# Changing a minibinder against a DUF4258 domain protein

The starting design was a 69-residue, mostly helical minibinder set against a DUF4258 domain-containing protein from a Candidatus Woesearchaeota archaeon. Every structure and binding effect described here was computed, and none was measured.

Target sequence: MMGGIYTTRPIKEIGSKAFRRLLKGREIAVSSHALDHIERKERKIFKEEELIRIAGKDNPRKCHLQENGRYSAYYRKPGGYTKIVIELENDNAVIVSFMNVIELPKIR

Starting design: EITKKELLKILRENYGKMSPEEEKEMINKYIKYGVIEELPNGNYKFTIPQEILAHFDSFDDLIRYLESQ

Here is the predicted structure of the unmutated complex.
């Protein structure tokens, strides 16, 4: 049984259209931490530009606000989903992490 | 339920290229901490509740949490 609360805990489901509106007009970038993960792997799974395109162009299948104020959005792909975590900063939307999963979370 | 090939694809999508030894170690760790279960037919299933998995933004964070319990 999980016994604690983590700042990445999803606290509220956000509608796909509402999430797209939050991103509208913002420049989308990838954080240095997420870039290190992408660039230092021997065989990259994602390119920076691909993550930016997904976040900027695709509609998430499911999206949540996290306790820390970030957003986690799940985008469909062959064989599962890509979870992209986005932090809103001033005029930017910053991709701070990504995670490939098989199923959508069963949380509201 | 997924095949070993599908499981390795997911691991590579999250961690990049791994040696066969690294792949085996990672699979054994995921089994040890209850993230996955190996089935008699050689396939796998995720046994960690998806609502728990949703709390973590990477499998590395999940494993570190599970190791600390």

The binder's first helix lay against the target's Asn100 and Ile102, with Glu13 forming a salt bridge to target Lys77. Its third helix and the following loop reached the target's Thr8 to Pro10 segment and the strands bearing Gln66, Lys83 and Val85. From the fourth helix, Phe59 rested on target Met99.

## Y15R+E51K+D57N+Y65H

This design was predicted to bind far worse, and no reliable complex emerged. Binder Tyr15 and Glu51 had only grazed the target, and Tyr65 had leaned on target Tyr6. Asp57 had paired with target Lys83, a salt bridge that neutral asparagine cannot make, but the changes could not be judged separately.

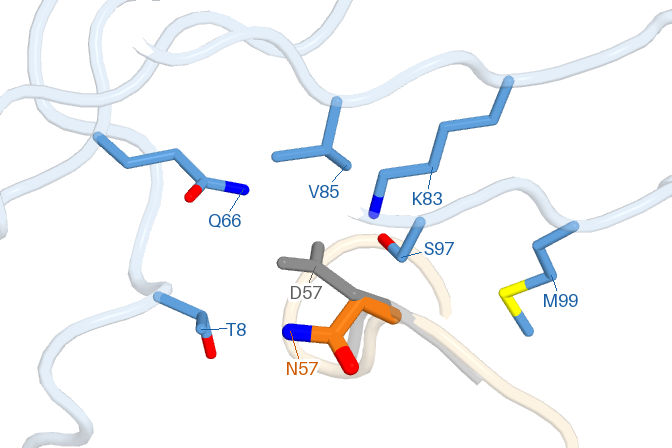
D57N overlaid on the starting pose, with the old side chain gray, the new one orange and target residues, including Gln66, Lys83 and Val85, blue. Throughout, dashed lines are the polar contacts of just the one model drawn; the text goes by what most predictions agree on, which may be fewer bonds.

## I10L+E13L+N14L+Q50M

Predicted affinity fell sharply, again without a dependable pose. Binder Ile10 and Gln50 had touched target Ile102 and Glu103, while Glu13 and Asn14 had made polar bonds to Lys77 and Asn100. Leucine side chains can neither pair charges nor hydrogen-bond, which may have contributed.

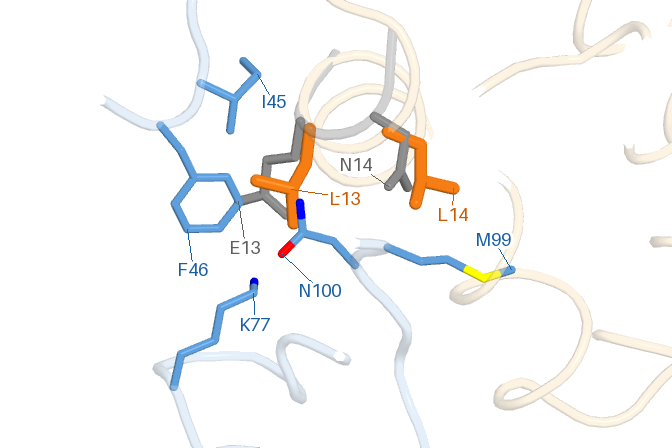
E13L and N14L overlaid on the starting pose, near target Lys77 and Asn100.

## I2L+D57N

The pair underperformed badly in silico, and the binder could not be placed with confidence. I2L reshaped a hydrophobic side chain that had met target Ile102, while D57N again removed the charge facing Lys83.

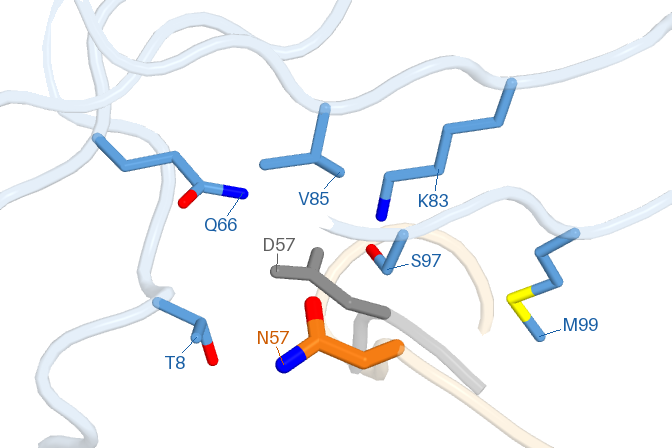
D57N overlaid on the starting pose, beside target Thr8, Gln66 and Lys83.

## L53Q+D57N

This combination was also predicted to be very damaging and gave no trustworthy pose. Leu53, in the binder's third helix, had only brushed target Met99, so suspicion fell more naturally on the well-connected Asp57.

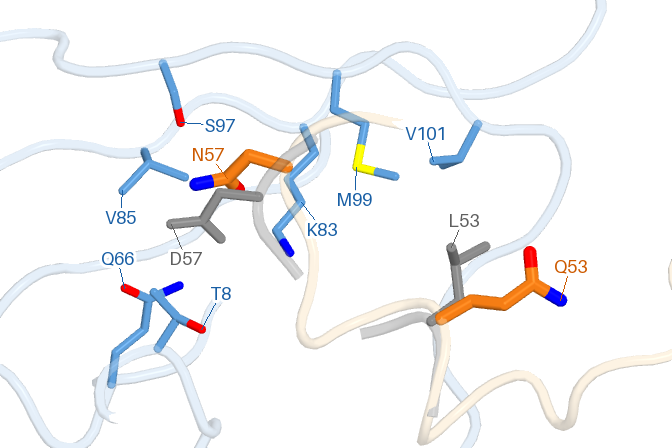
L53Q and D57N overlaid on the starting pose, with target Lys83, Met99 and Val101.

## H55Y

H55Y was predicted to be tolerated, with no real gain, so the starting sequence remained the working design. Tyrosine kept the histidine's backbone hydrogen bond to target Thr8 and its packing on Arg9 and Pro10. The larger ring also reached Met2, although binder Ala54 lost touch with target Pro105.

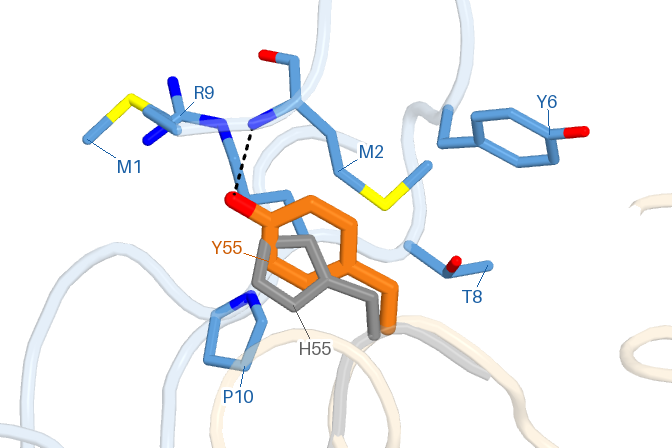
H55Y beside target Met2, Thr8, Arg9 and Pro10.

## N14Y+D57N

This design was predicted to bind much worse, leaving the pose uncertain. Binder Asn14 had hydrogen-bonded to the backbone of target Asn100, which a bulky tyrosine might struggle to reproduce. Its effect was entangled with that of D57N.

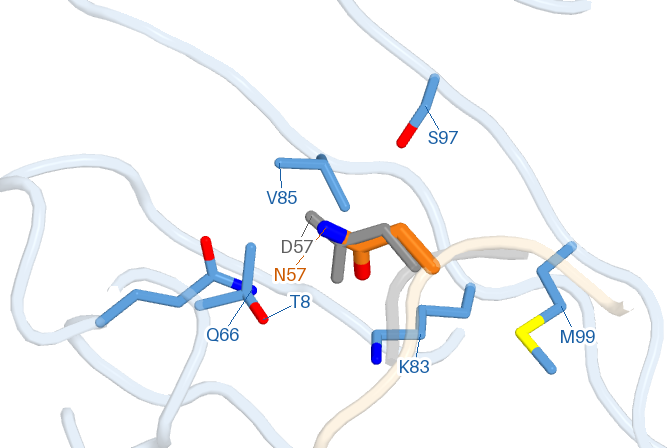
D57N overlaid on the starting pose, near target Gln66, Lys83 and Val85.

## K17Y

Predicted affinity decreased with K17Y, and no convincing pose was found. Lys17, in a binder loop, had made only glancing contact with target Arg43, too little to explain the loss.

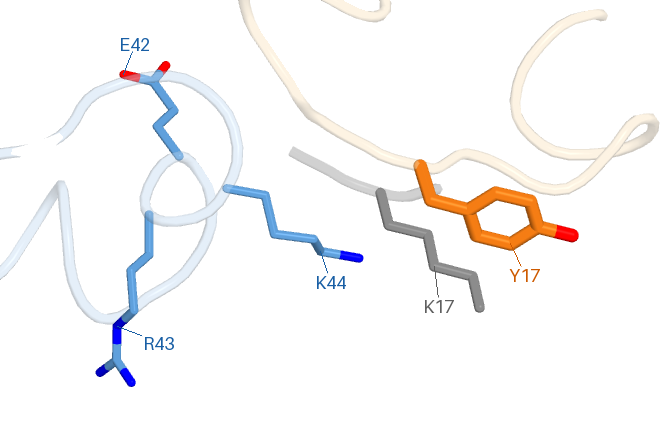
K17Y near target Glu42, Arg43 and Lys44.

## I10F+L53Q+H55Y+F59Y

Together these changes outperformed the start in silico and became the working design. Phe10 stayed on target Ile102, Gln53 skimmed Val101, and Tyr55 again reached Met2. Tyr59 kept the ring contact with Met99 and added a hydrogen bond to the Asn100 backbone, while binder Gln50 gained one to Glu103.

H55Y had been neutral alone, so the gain probably needed at least one of the other changes.

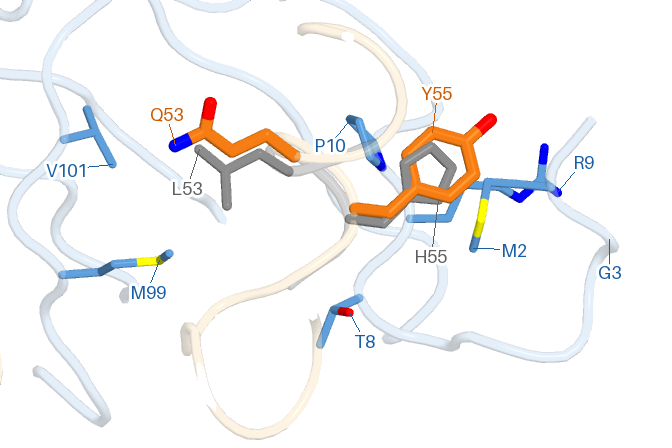
H55Y and L53Q with target Met2, Arg9, Pro10, Met99 and Val101.

## Q50A

Q50A was predicted to be advantageous and was carried forward. Alanine gave up the hydrogen bond to target Glu103 and the contact with Lys106, but nestled against Glu103 and Pro105. Neighboring binder Glu51 now packed against target Lys106 and hydrogen-bonded to its backbone. The smaller side chain may have let the third helix settle more comfortably against this loop.

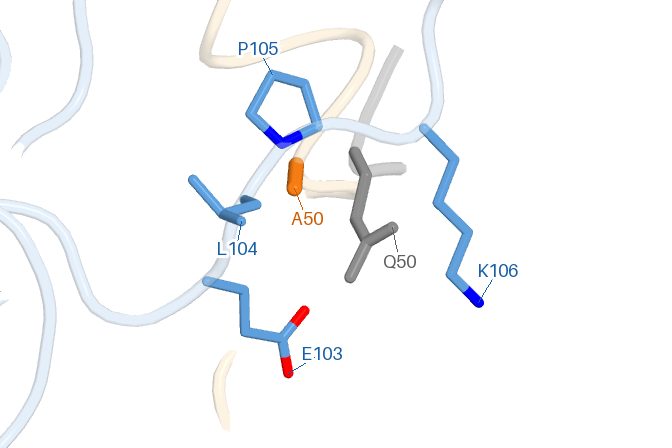
Q50A against the target loop from Glu103 to Lys106.

## R12I

Predicted affinity was essentially unchanged by R12I, and it was not kept. Arg12, on the binder's first helix, had no persistent partner, and isoleucine merely grazed target Ile45.

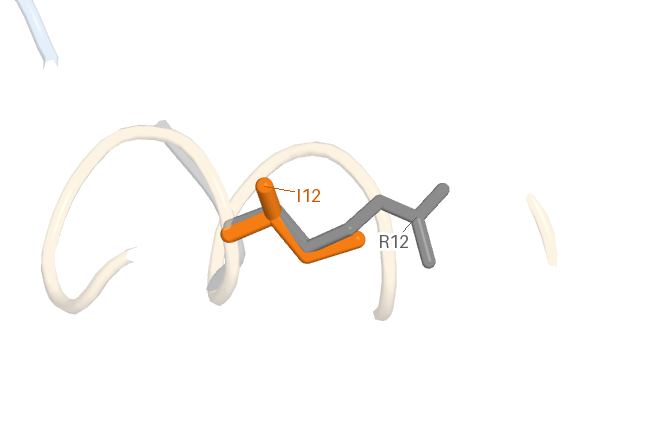
R12I, with no target residue close enough to be drawn.

## E13D+N28E

This pair was predicted to bind far better and became the working design. Asp13 retained the salt bridge to target Lys77 and the backbone hydrogen bond to Asn100, and also packed against Asn100. Position 28, in the binder's second helix, had no lasting target contact before or after.

The shorter acid may have allowed a snugger fit, but neither change was tested alone. Other shifts were mixed: binder Tyr59 gained contact with target Val101 as Phe10 and Gln53 lost it, and binder Lys9 approached the like-charged target Lys77.

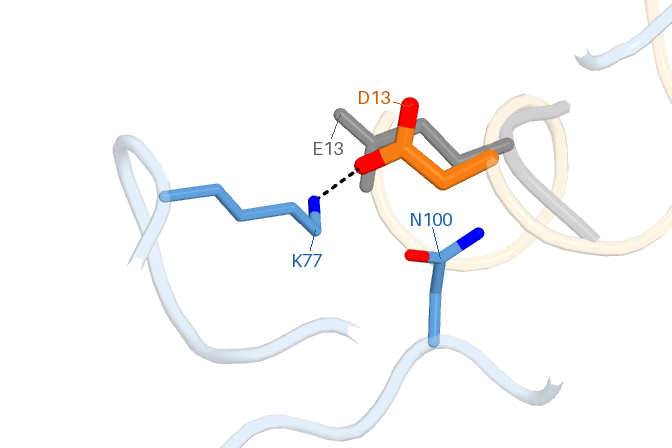
E13D beside target Lys77 and Asn100.

## D57N

On its own, D57N was predicted to bind worse. Asparagine still packed on target Thr8 and Val85 and hydrogen-bonded to Gln66, but the salt bridge to Lys83 was gone. Binder Asp13 also lost its contacts with target Asn100. Since the two side chains are nearly the same shape, the negative charge was probably what mattered.

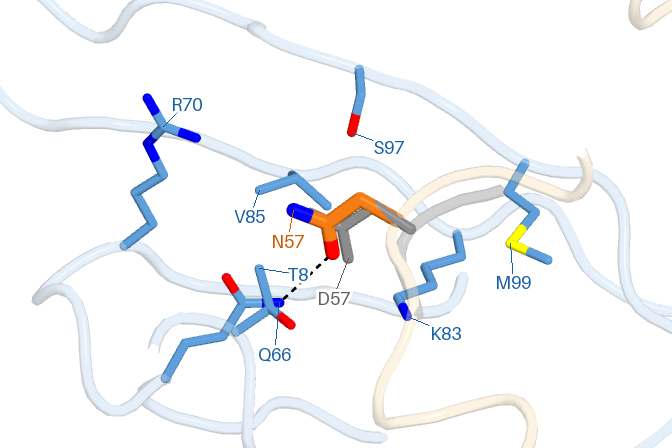
D57N among target Thr8, Gln66, Lys83 and Val85.

## R12K+D57N

These changes underperformed the working design in silico. Lys12 lost the arginine's marginal contact with target Ile45, and Asn57 again made no salt bridge. The result resembled D57N alone, suggesting that R12K mattered little.

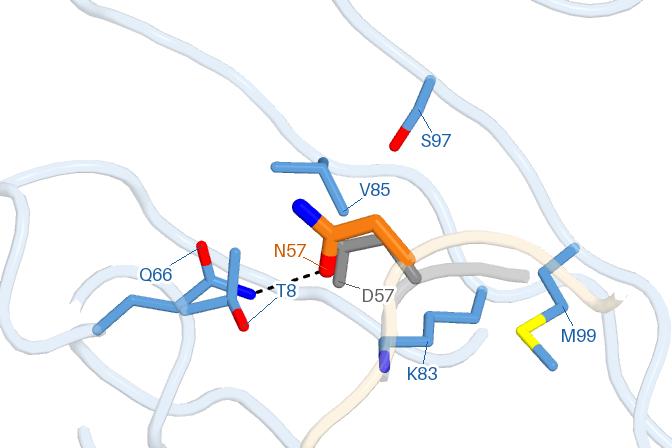
D57N facing target Gln66 and Lys83.

## D57N+E67K

Here predicted affinity decreased steeply. Asn57 again lacked the pairing with target Lys83, while position 67, in the binder's fourth helix, had no regular target contact as either residue. The contacts did not explain why the loss exceeded that of D57N alone.

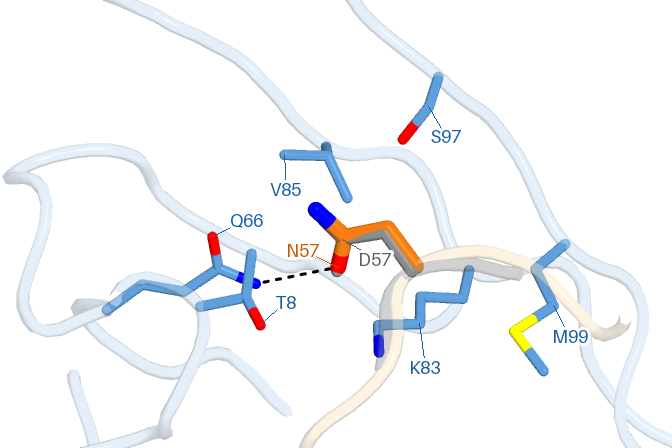
D57N with target Thr8, Lys83 and Val85.

## K45V+D57N

This design, too, was predicted to bind far worse. The salt bridge to target Lys83 was missing, and a hydrogen bond from binder Tyr59 to the Asn100 backbone evidently did not compensate. Position 45, on a binder strand, stayed out of the interface, leaving the extra loss unexplained.

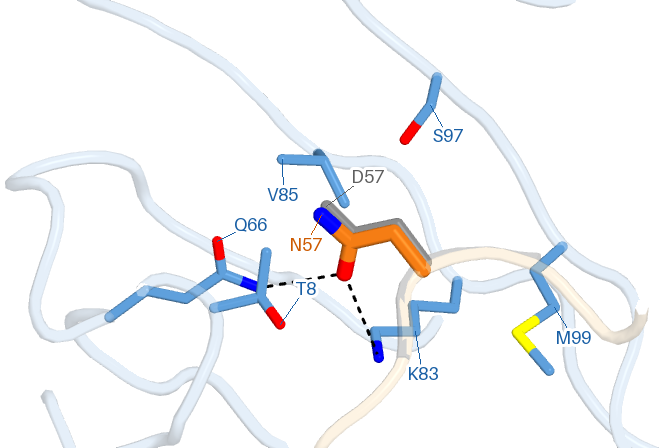
D57N near target Lys83, Ser97 and Met99.

## E21K+D57N

The pair was predicted to be damaging, much like D57N alone. Neither glutamate nor lysine at position 21, in the binder's second helix, engaged the target, so the lost salt bridge was the simplest explanation.

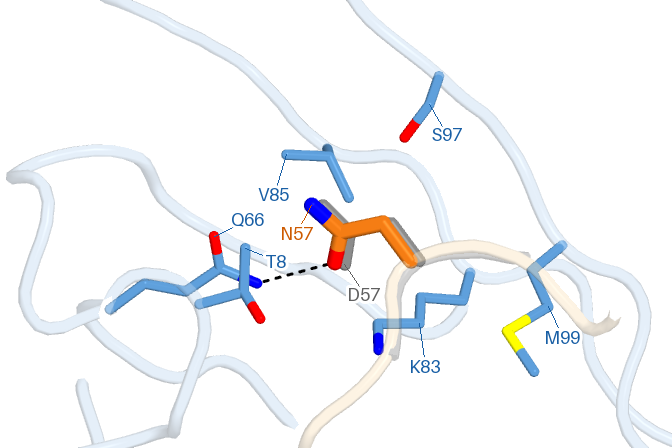
D57N beside target Gln66, Lys83 and Val85.

## K17L+E22L+Y55L+Y65E

This set underperformed severely in silico and yielded no reliable complex. Binder Lys17 and Glu22 had lacked stable target contacts, but Tyr55 had covered target Met2, Arg9 and Pro10, and Tyr65 had also met Met2. Losing both rings plausibly stripped that patch of its packing, though no change was isolated.

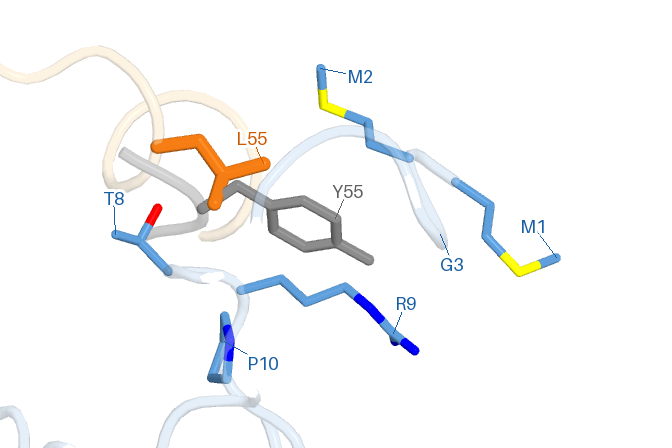
Y55L overlaid on the working design's pose, with target Met2, Arg9 and Pro10.

## The final design

The best design carried I10F+E13D+N28E+Q50A+L53Q+H55Y+F59Y. It was predicted to bind far better than the start, with a confidently modelled interface.

Final design: EITKKELLKFLRDNYGKMSPEEEKEMIEKYIKYGVIEELPNGNYKFTIPAEIQAYFDSYDDLIRYLESQ

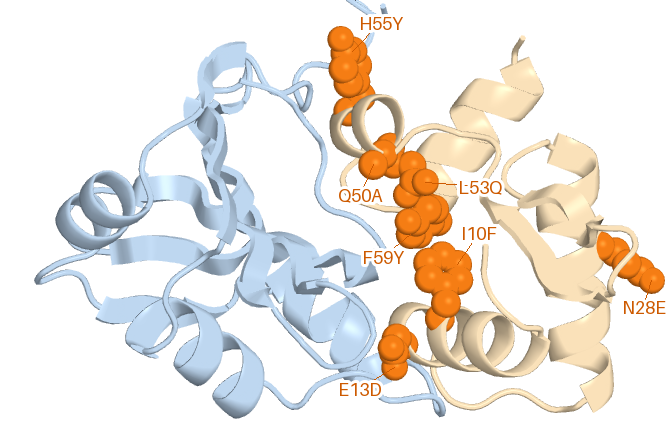
The whole final complex, with the target pale blue, the binder pale orange and side chains that differ from the start as orange spheres.

## What this target wants

The predictions favored acids facing the target's Lys83 and Lys77. The evidence was clearest for binder Asp57, opposite Lys83: every design with asparagine there was predicted to bind worse. The best design met Lys77 with Asp13, while Asn14 hydrogen-bonded to the target's Asn100 backbone.

Around these polar anchors, the favored design placed aromatic rings: Phe10 and Phe46 on target Ile102, Tyr59 on Met99 and Val101, Tyr55 on Met2, Arg9 and Pro10, and Tyr65 on Met2. These were not shown to help individually. At binder position 50, small alanine was preferred to glutamine, with Glu51 engaging the target's Lys106 loop alongside it.

The predictions argued against neutralizing Asp57 or putting tyrosine at position 17, and isoleucine at the peripheral position 12 brought nothing. Less certainly, because these changes came in groups, they discouraged leucines at positions 13 and 14 and the removal of the rings at 55 and 65.